# Tuning a helical minibinder against a calponin-homology domain

A phenylalanine lay exposed on one helix of the target, a calponin-homology (CH) domain-containing protein from Clupeocephala. Beside it were a methionine and a proline, and farther along came a loop mixing greasy and charged side chains.

Target sequence: MFSKPTPFSDSKPVRENTKTAESKPKLRRSQSFGISSASSIKQLLLEWCCSKTIGYQHIDIHNFSSSWTDGMAFCALVHSFFPTEFDYNELNPAHHKHNLDLAFTTAEEKADCIRLIEVDDMMAMGKNPDPMCVFTYVQSLYNHLRRFE

Starting binder: EEEEIEEEIEEINELLRELRARRDRYRDILRPLYQRLWYLVEYGRGPGVFEEIEEVLRRIDEIDELEREARRMIRELERRRRELRRRLRQ

Predicted complex (target, then binder):
């Protein structure tokens, strides 16, 4: 596959020299019934997050890093399942710590979702939190929130 | 007599300590499982990676359930302890 410049996925070849670029890419003959590759799991989770937050302002979910820094995406996701627990429209995107604490507390209290990331960890990571940390917690949110669908 | 209430409160306190330690151990098990999932999703290649992902997800669900049950038991014991403490103050 030729490199389309994606910000983080093309910089790490796993097997650098066994691949002579000889055959044209082919679509797999077998149908893809859900998970057709491991990387699809990240995309499906991201799409789930987007589908649950349709109509919410101040969010733009497109990764497992900078999209989550101000806590608004976490609040929107949790609020979509528990809309009576807090008023989303009163939140301020500039108040990162408050937003993170509200989302994590609400998910823990209403969905029993444990804090795999602490608020202080998110604050310390700054503008580009570690995608492993964010994915880990968002996957846990999915596991716990999907029971309320 | 109130001596029996105080004994029950101490038994509850012992159970709470044990259940809270168990809950914390489940959290310590869950974190590496989620990190393994990230590794498989980001770098996993070859035959069997999909089966390993499904196994990790199944194991996560098992431990999540155990941690949730420990939390439920903790909440019940805390409620009982509050009631017993109220009876001592009367």
């Amino acid at each position: 596959m030729f490199s389309k410049p994606t910000p983080f996925s093309d910089s790490k070849p796993v097997r650098e020299n066994t691949k002579t670029a000889e055959s044209k890419p082919k679509l797999r003959r077998s149908q893809s019934f859900g998970i057709s590759s491991a990387s699809s799991i990240k995309q499906l989770l991201l799409e789930w997050c987007c589908s649950k937050t349709i109509g919410y302002q101040h969010i733009d979910i497109h990764n497992f890093s900078s999209s989550w820094t101000d806590g608004m995406a976490f609040c929107a996701l949790v609020h979509s399942f528990f809309p009576t627990e807090f008023d989303y429209n009163e939140l301020n995107p500039a108040h990162h710590k408050h937003n993170l604490d509200l989302a994590f507390t609400t998910a823990e209290e209403k969905a029993d979702c444990i804090r795999l990331i602490e608020v202080d960890d998110m604050m310390a990571m700054g503008k580009n939190p570690d995608p492993m940390c964010v994915f880990t917690y968002v996957q846990s949110l999915y596991n716990h929130l999907r029971r309320f669908e | 007599e109130e001596e029996e209430i105080e004994e029950e409160i101490e038994e509850i306190n012992e159970l709470l300590r044990e259940l809270r330690a168990r809950r914390d151990r489940y959290r310590d098990i869950l974190r590496p499982l989620y990190q393994r999932l990230w590794y498989l999703v980001e770098y996993g290649r070859g035959p069997g990676v999909f089966e390993e992902i499904e196994e990790v997800l199944r194991r996560i669900d098992e431990i999540d359930e155990l941690e949730r049950e420990a939390r439920r038991m903790i909440r019940e014991l805390e409620r009982r302890r509050r009631e017993l403490r109220r009876r001592l103050r009367q």

The 90-residue binder laid two helices across this site, with its W38 against the target's F135. All structures and binding outcomes here were computed, not measured. Each design added its mutations to the running best.

## 1. Positions 34 and 50

Two mutations, Y to H at position 34 and F to E at position 50, modified the binder, and its predicted affinity rose. On helix 1, H34 kept the tyrosine's packing against target L116, T136, Q139 and S140, but hydrogen-bonded to the T136 backbone instead of N143. On helix 2, position 50 moved from target I35 to F33 and G34. As the pose shifted, binder R27 and R31 gained hydrogen bonds to the target loop's backbone. Neither mutation could claim the gain alone, and both were carried forward.

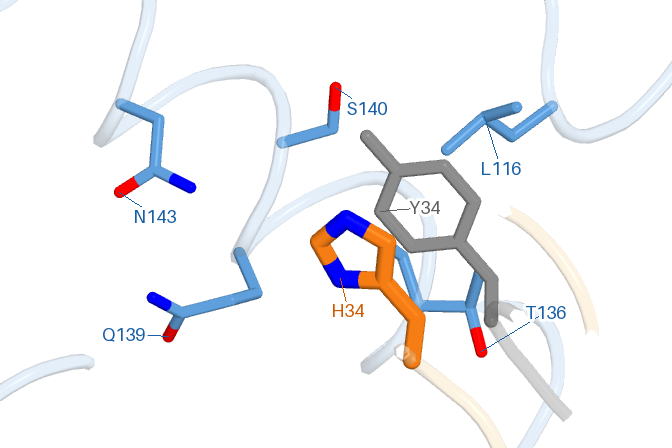
Y to H at position 34, with the old side chain gray, the new one orange, and target L116, T136, Q139, S140 and N143 blue. In every panel, a dashed line is a polar contact in that particular model; only those that persist from model to model count as bonds in the text.

## 2. Position 58

With R to E at position 58, the binder ranked alongside the running best in predicted binding. Neither side chain touched the target consistently, which probably made the charge reversal harmless. It was not kept.

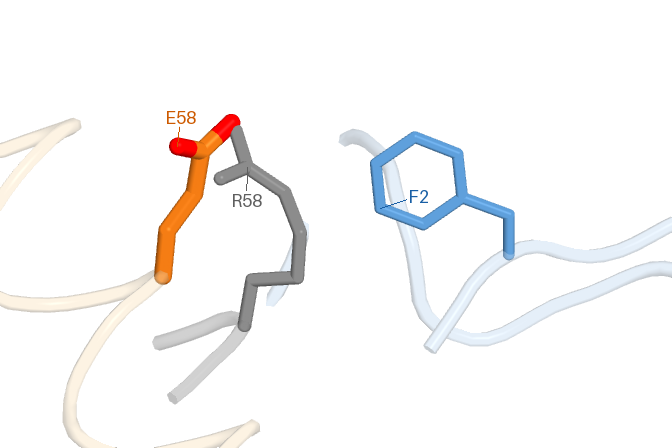
R to E at position 58, shown with target F2.

## 3. Position 51

Introducing E to F at position 51 brought a decline in predicted binding, so E51 stayed. Neither residue made lasting target contact. The pose moved and binder E42 stopped packing on target K42, but the contacts offered no direct explanation.

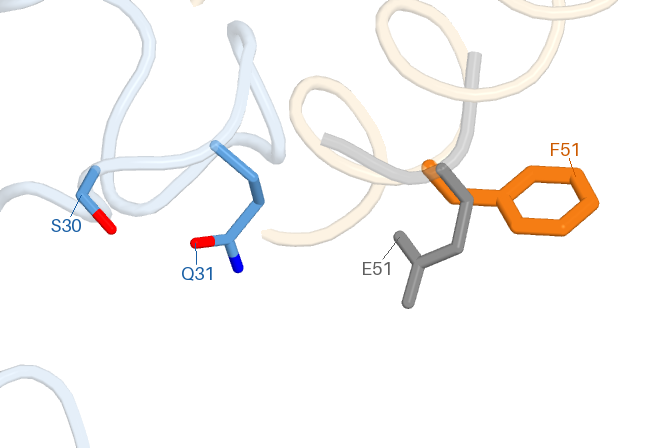
E to F at position 51, shown with target S30 and Q31.

## 4. Position 27

R to V at position 27, on helix 1, left modelled binding about as it was. Valine still packed on target I114 but gave up the salt bridge to E118 and the hydrogen bond to the R115 backbone. Binder R31 picked up that backbone bond, perhaps compensating. R27 was retained.

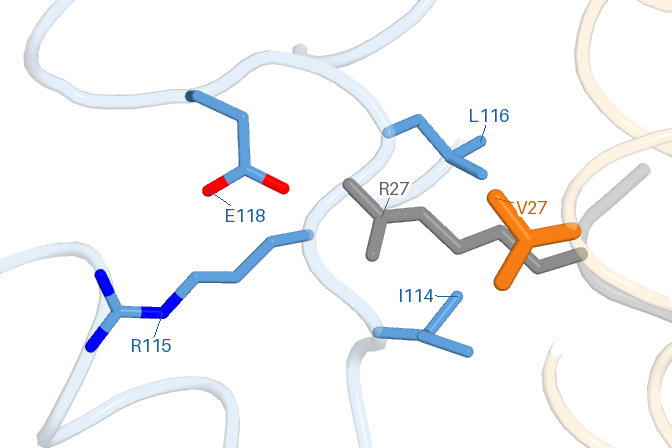
R to V at position 27, with target I114, R115, L116 and E118.

## 5. Positions 42 and 71

For E to Y at position 42 together with R to I at position 71, predicted binding deteriorated sharply. Binder E42 had formed a salt bridge with target K42, and binder R71 another with target E108. Neither replacement could pair charges, and the model found no reliable placement for the binder. The blame could not be divided, and both were dropped.

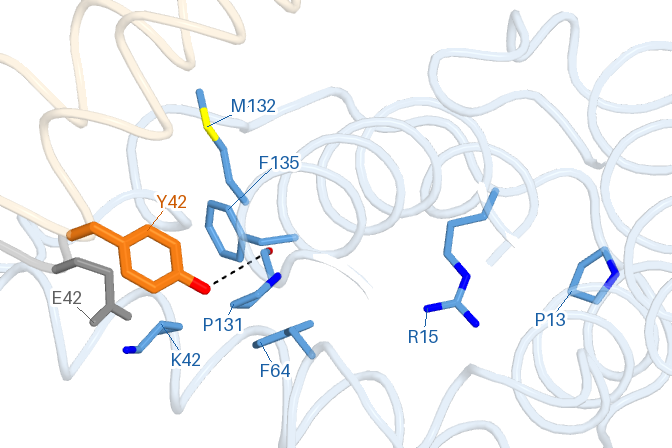
E to Y at position 42, with target residues including K42, P131, M132 and F135.

## 6. Position 38

When W went to R at position 38, predicted binding fell steeply. The tryptophan had rested on target K42, P131, M132 and F135, whereas the arginine version had no trustworthy docked structure. A positive charge was probably a poor substitute for a broad ring on a greasy patch beside a lysine. W38 stayed.

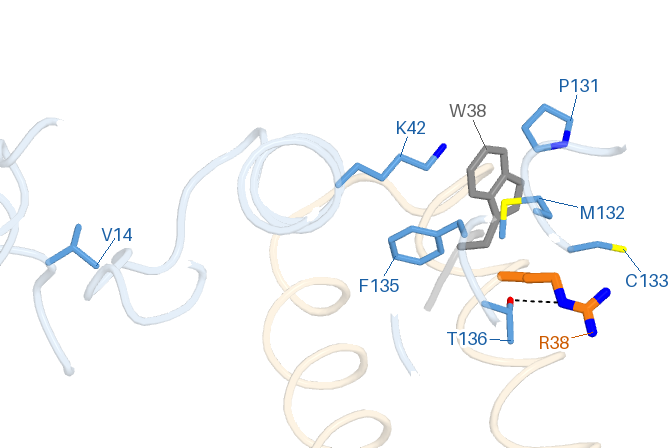
W to R at position 38, with target residues including K42, P131, M132 and F135.

## 7. Position 35

The binder was next modified by Q to V at position 35, and its computed affinity fell. Both residues packed on target M132, but the pose shifted and binder R27 lost its polar links to target R115 and E118. The short, branched valine may have seated helix 1 less well. It was discarded.

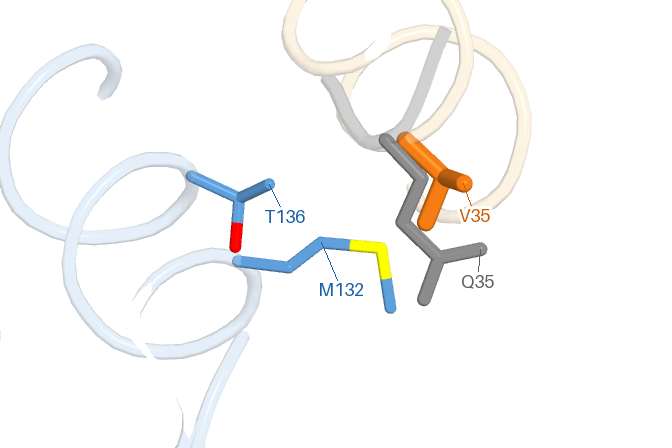
Q to V at position 35, with target M132 and T136.

## 8. Position 35

With Q to F at position 35, the binder ranked above the running best in predicted binding. Phenylalanine kept the contact with target M132 and also reached T136. Since valine had failed to help, reach and a flat ring seemed to matter more than greasiness alone. F35 joined the running best.

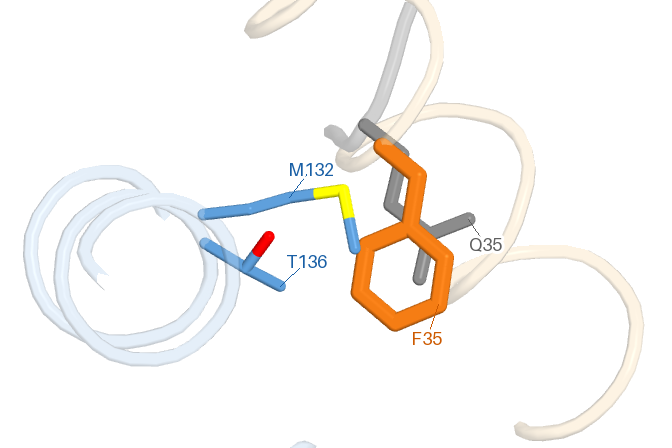
Q to F at position 35, with target M132 and T136.

## 9. Position 50

Introducing E to A at position 50 produced no real shift in predicted binding. The glutamate had by then been resting on target S36, while alanine made no consistent contact, suggesting that this interaction was worth little. E50 remained.

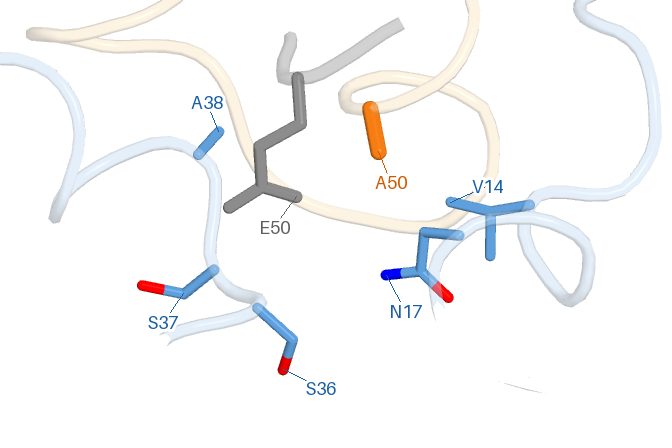
E to A at position 50, with target residues including S36, S37 and A38.

## 10. Positions 27 and 31

R to K at position 27, paired with R to Q at position 31, left computed binding about level. Lysine preserved the bonds to target E118 and the R115 backbone. Glutamine, like arginine, packed on target L116 and hydrogen-bonded to its backbone. The replacements apparently did the same jobs, and neither was adopted.

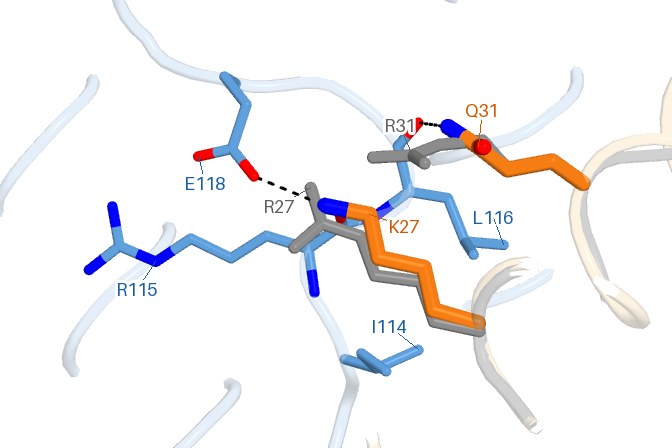
R to K at position 27 and R to Q at position 31, with the old binder laid onto the new pose beside target I114, R115, L116 and E118.

## 11. Positions 34 and 58

For H to Y at position 34 plus R to V at position 58, predicted binding deteriorated, and the pair was rejected. Tyrosine packed on the same target residues as histidine and restored the hydrogen bond to N143, while V58 only grazed target K4. Position 58 had already tolerated glutamate, so the bulkier ring at 34 was the likelier cause, though it was never tested alone.

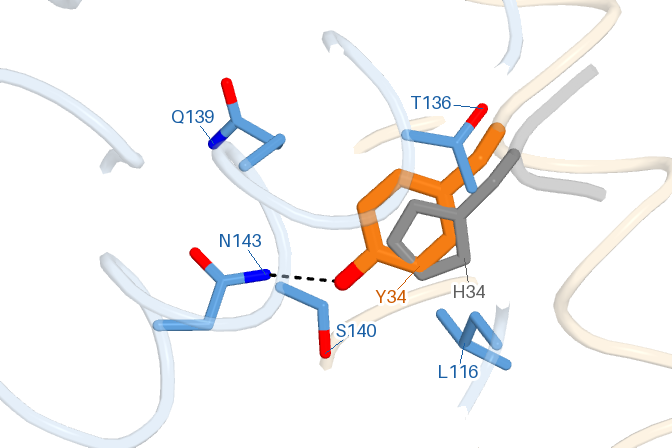
H to Y at position 34, with target L116, T136, Q139, S140 and N143.

## 12. Position 64

With D going to Q at position 64, modelled binding dropped a long way. Aspartate had packed on target H144. Glutamine did too, and added a hydrogen bond to N143, but the pose moved, pulling binder I53 off target I41 and binder R68 off target D112. A short, negative side chain may have suited the neighborhood of target R146 and R147 better. D64 stayed.

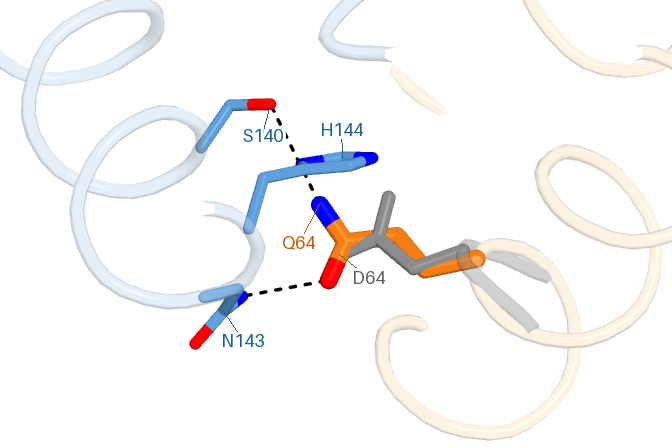
D to Q at position 64, with the old binder laid onto the new pose beside target S140, N143 and H144.

## 13. Positions 41 and 50

V to S at position 41 and E to Y at position 50 modified the binder together, and its predicted affinity held steady. Serine kept the valine's contact with target K42 but lost target I41. Tyrosine packed on target I35 and S37 and hydrogen-bonded to the S36 and S37 backbone. A loss and a gain may have cancelled, or both may have been minor. Neither was kept.

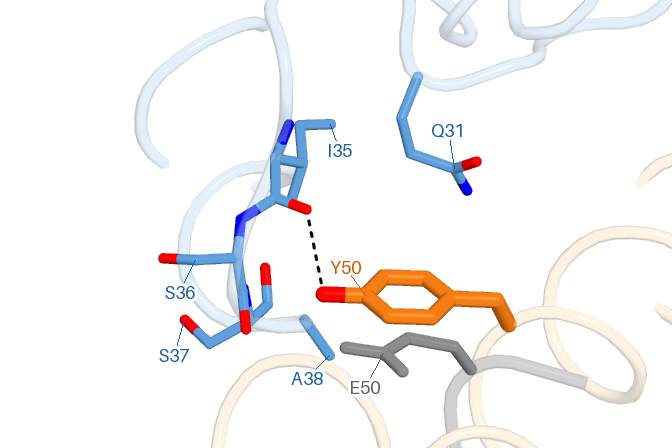
E to Y at position 50, with target Q31, I35, S36, S37 and A38.

## 14. Position 50

With E to D at position 50, predicted binding was on a par with the running best. The shorter acid traded packing on target S36 for a hydrogen bond to S37. This edge of the interface again looked undemanding, and E50 was left in place.

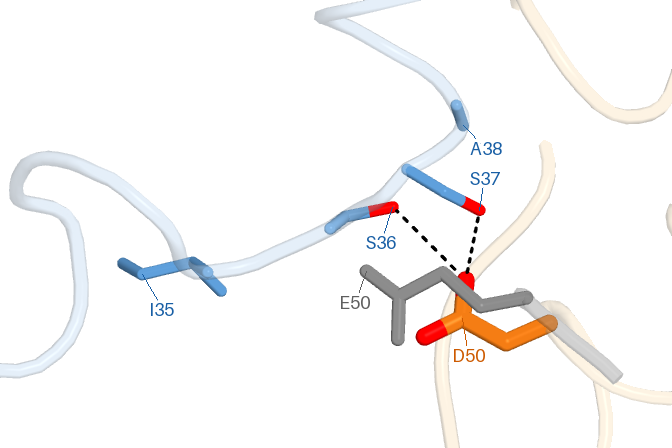
E to D at position 50, with the old binder laid onto the new pose beside target I35, S36, S37 and A38.

## 15. Position 31

Introducing R to W at position 31 gave a large decline in predicted binding. Tryptophan packed on target L116 and T136 but lacked the L116 backbone hydrogen bond that arginine and glutamine had both made. Binder F35 also lost target T136, and binder W38 lost target K42, suggesting that the big ring displaced its neighbors. R31 was retained.

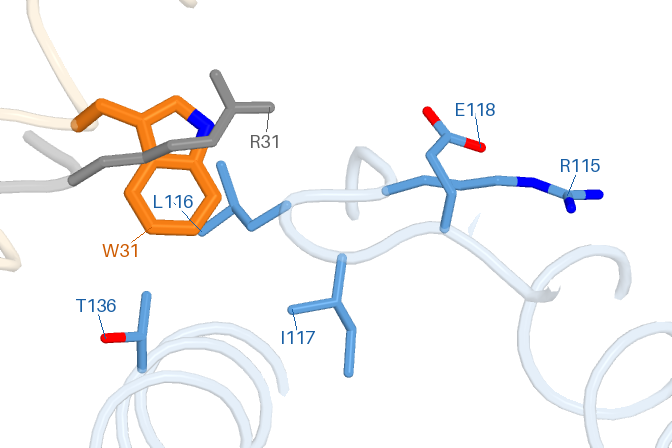
R to W at position 31, with target R115, L116, I117, E118 and T136.

## 16. Position 71

R to Y at position 71, on helix 2, greatly strengthened predicted binding. Arginine had packed on target E108 and D112, with a salt bridge to E108. Tyrosine kept that packing, hydrogen-bonded to E108 and also reached I114. Its ring and hydroxyl plausibly suited a spot that was part greasy and part acidic. Elsewhere, binder D64 gained a hydrogen bond to target N143, and binder R31 took over the R115 backbone bond from R27. Y71 entered the running best.

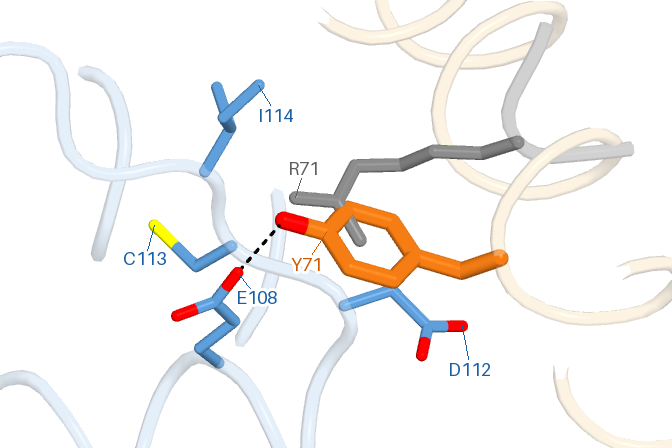
R to Y at position 71, with target E108, D112, C113 and I114.

## 17. Position 53

For I to L at position 53, computed binding was essentially unchanged. Leucine kept the isoleucine's contact with target A38 and added target I41, but the extra packing brought no clear benefit. I53 stayed.

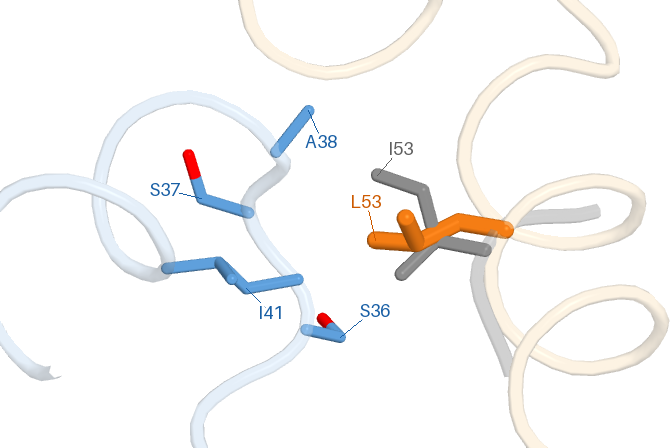
I to L at position 53, with target S36, S37, A38 and I41.

## 18. Position 71

When Y went to Q at position 71, predicted binding went down. Glutamine still touched target D112 and I114 but lost both the packing and the hydrogen bond at E108. Tyrosine's advantage therefore seemed to lie in engaging E108 and I114 at once, and it was retained.

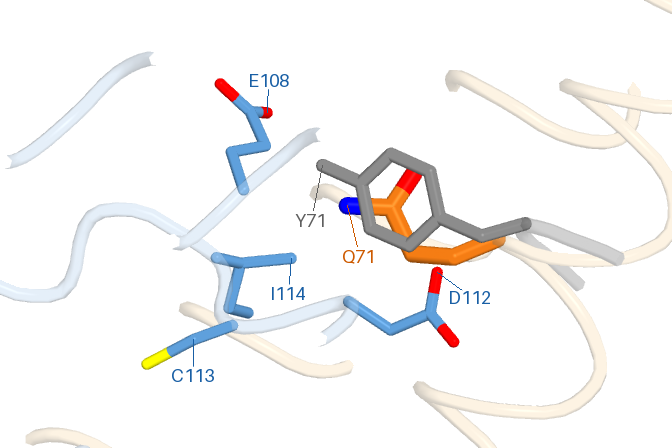
Y to Q at position 71, with target E108, D112, C113 and I114.

## 19. Positions 46 and 68

G to S at position 46 and R to V at position 68 modified the binder, and its predicted affinity held about steady. Position 46, in the binder's loop, made no lasting target contact either way. Valine kept target D112 but lost H144 and R147. Removing the positive charge near R147 may have offset that lost packing. Neither mutation was kept.

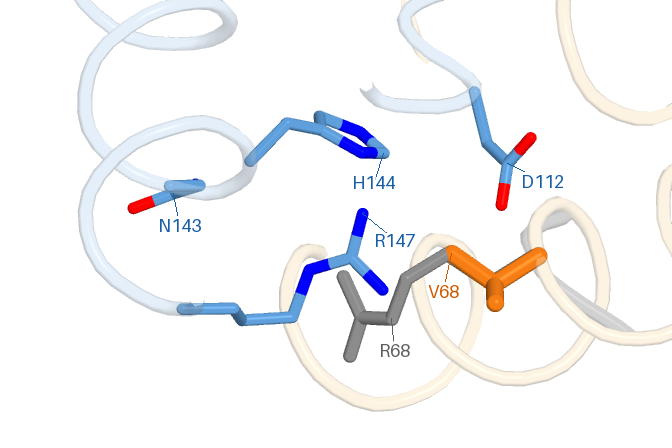
R to V at position 68, with target D112, N143, H144 and R147.

## What the predictions favored

The best binder overall was design 16, which carried H34, F35, E50 and Y71. Its predicted binding was far better than the starting binder's, and its interface was modelled with confidence.

Final binder: EEEEIEEEIEEINELLRELRARRDRYRDILRPLHFRLWYLVEYGRGPGVEEEIEEVLRRIDEIDELEREAYRMIRELERRRRELRRRLRQ

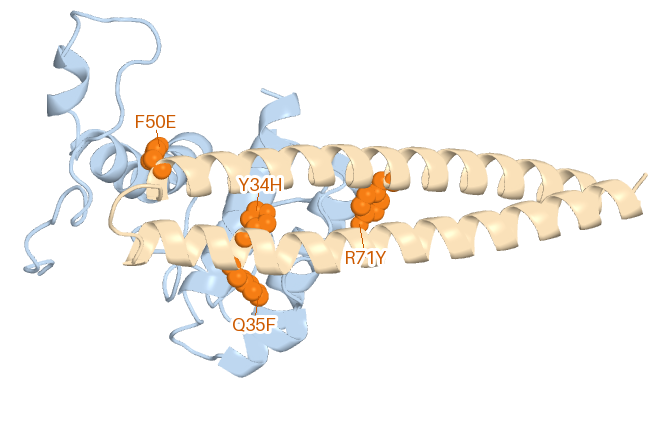
The whole final complex, with the target pale blue, the binder pale orange, and side chains that differ from the start as orange spheres.

On helix 1, the predictions favored aromatic rings over the target's greasy patch: binder W38 on P131, M132 and F135, and binder F35 across M132 and T136. Histidine was probably preferable to tyrosine at position 34. Position 31 suited a slender polar side chain able to hydrogen-bond to the target's L116 backbone.

On helix 2, they favored tyrosine at 71, spanning target E108 and I114, and aspartate at 64, beside target N143 and H144. Binder positions 27, 50, 53 and 58 accepted substitutions with little change, as did 41, 46 and 68 in paired tests.

The predictions argued against arginine at 38, tryptophan at 31, valine at 35, phenylalanine at 51, glutamine at 64 or 71, and tyrosine at 42 combined with isoleucine at 71. Extra contacts appeared to help only when the rest of the binder stayed well seated.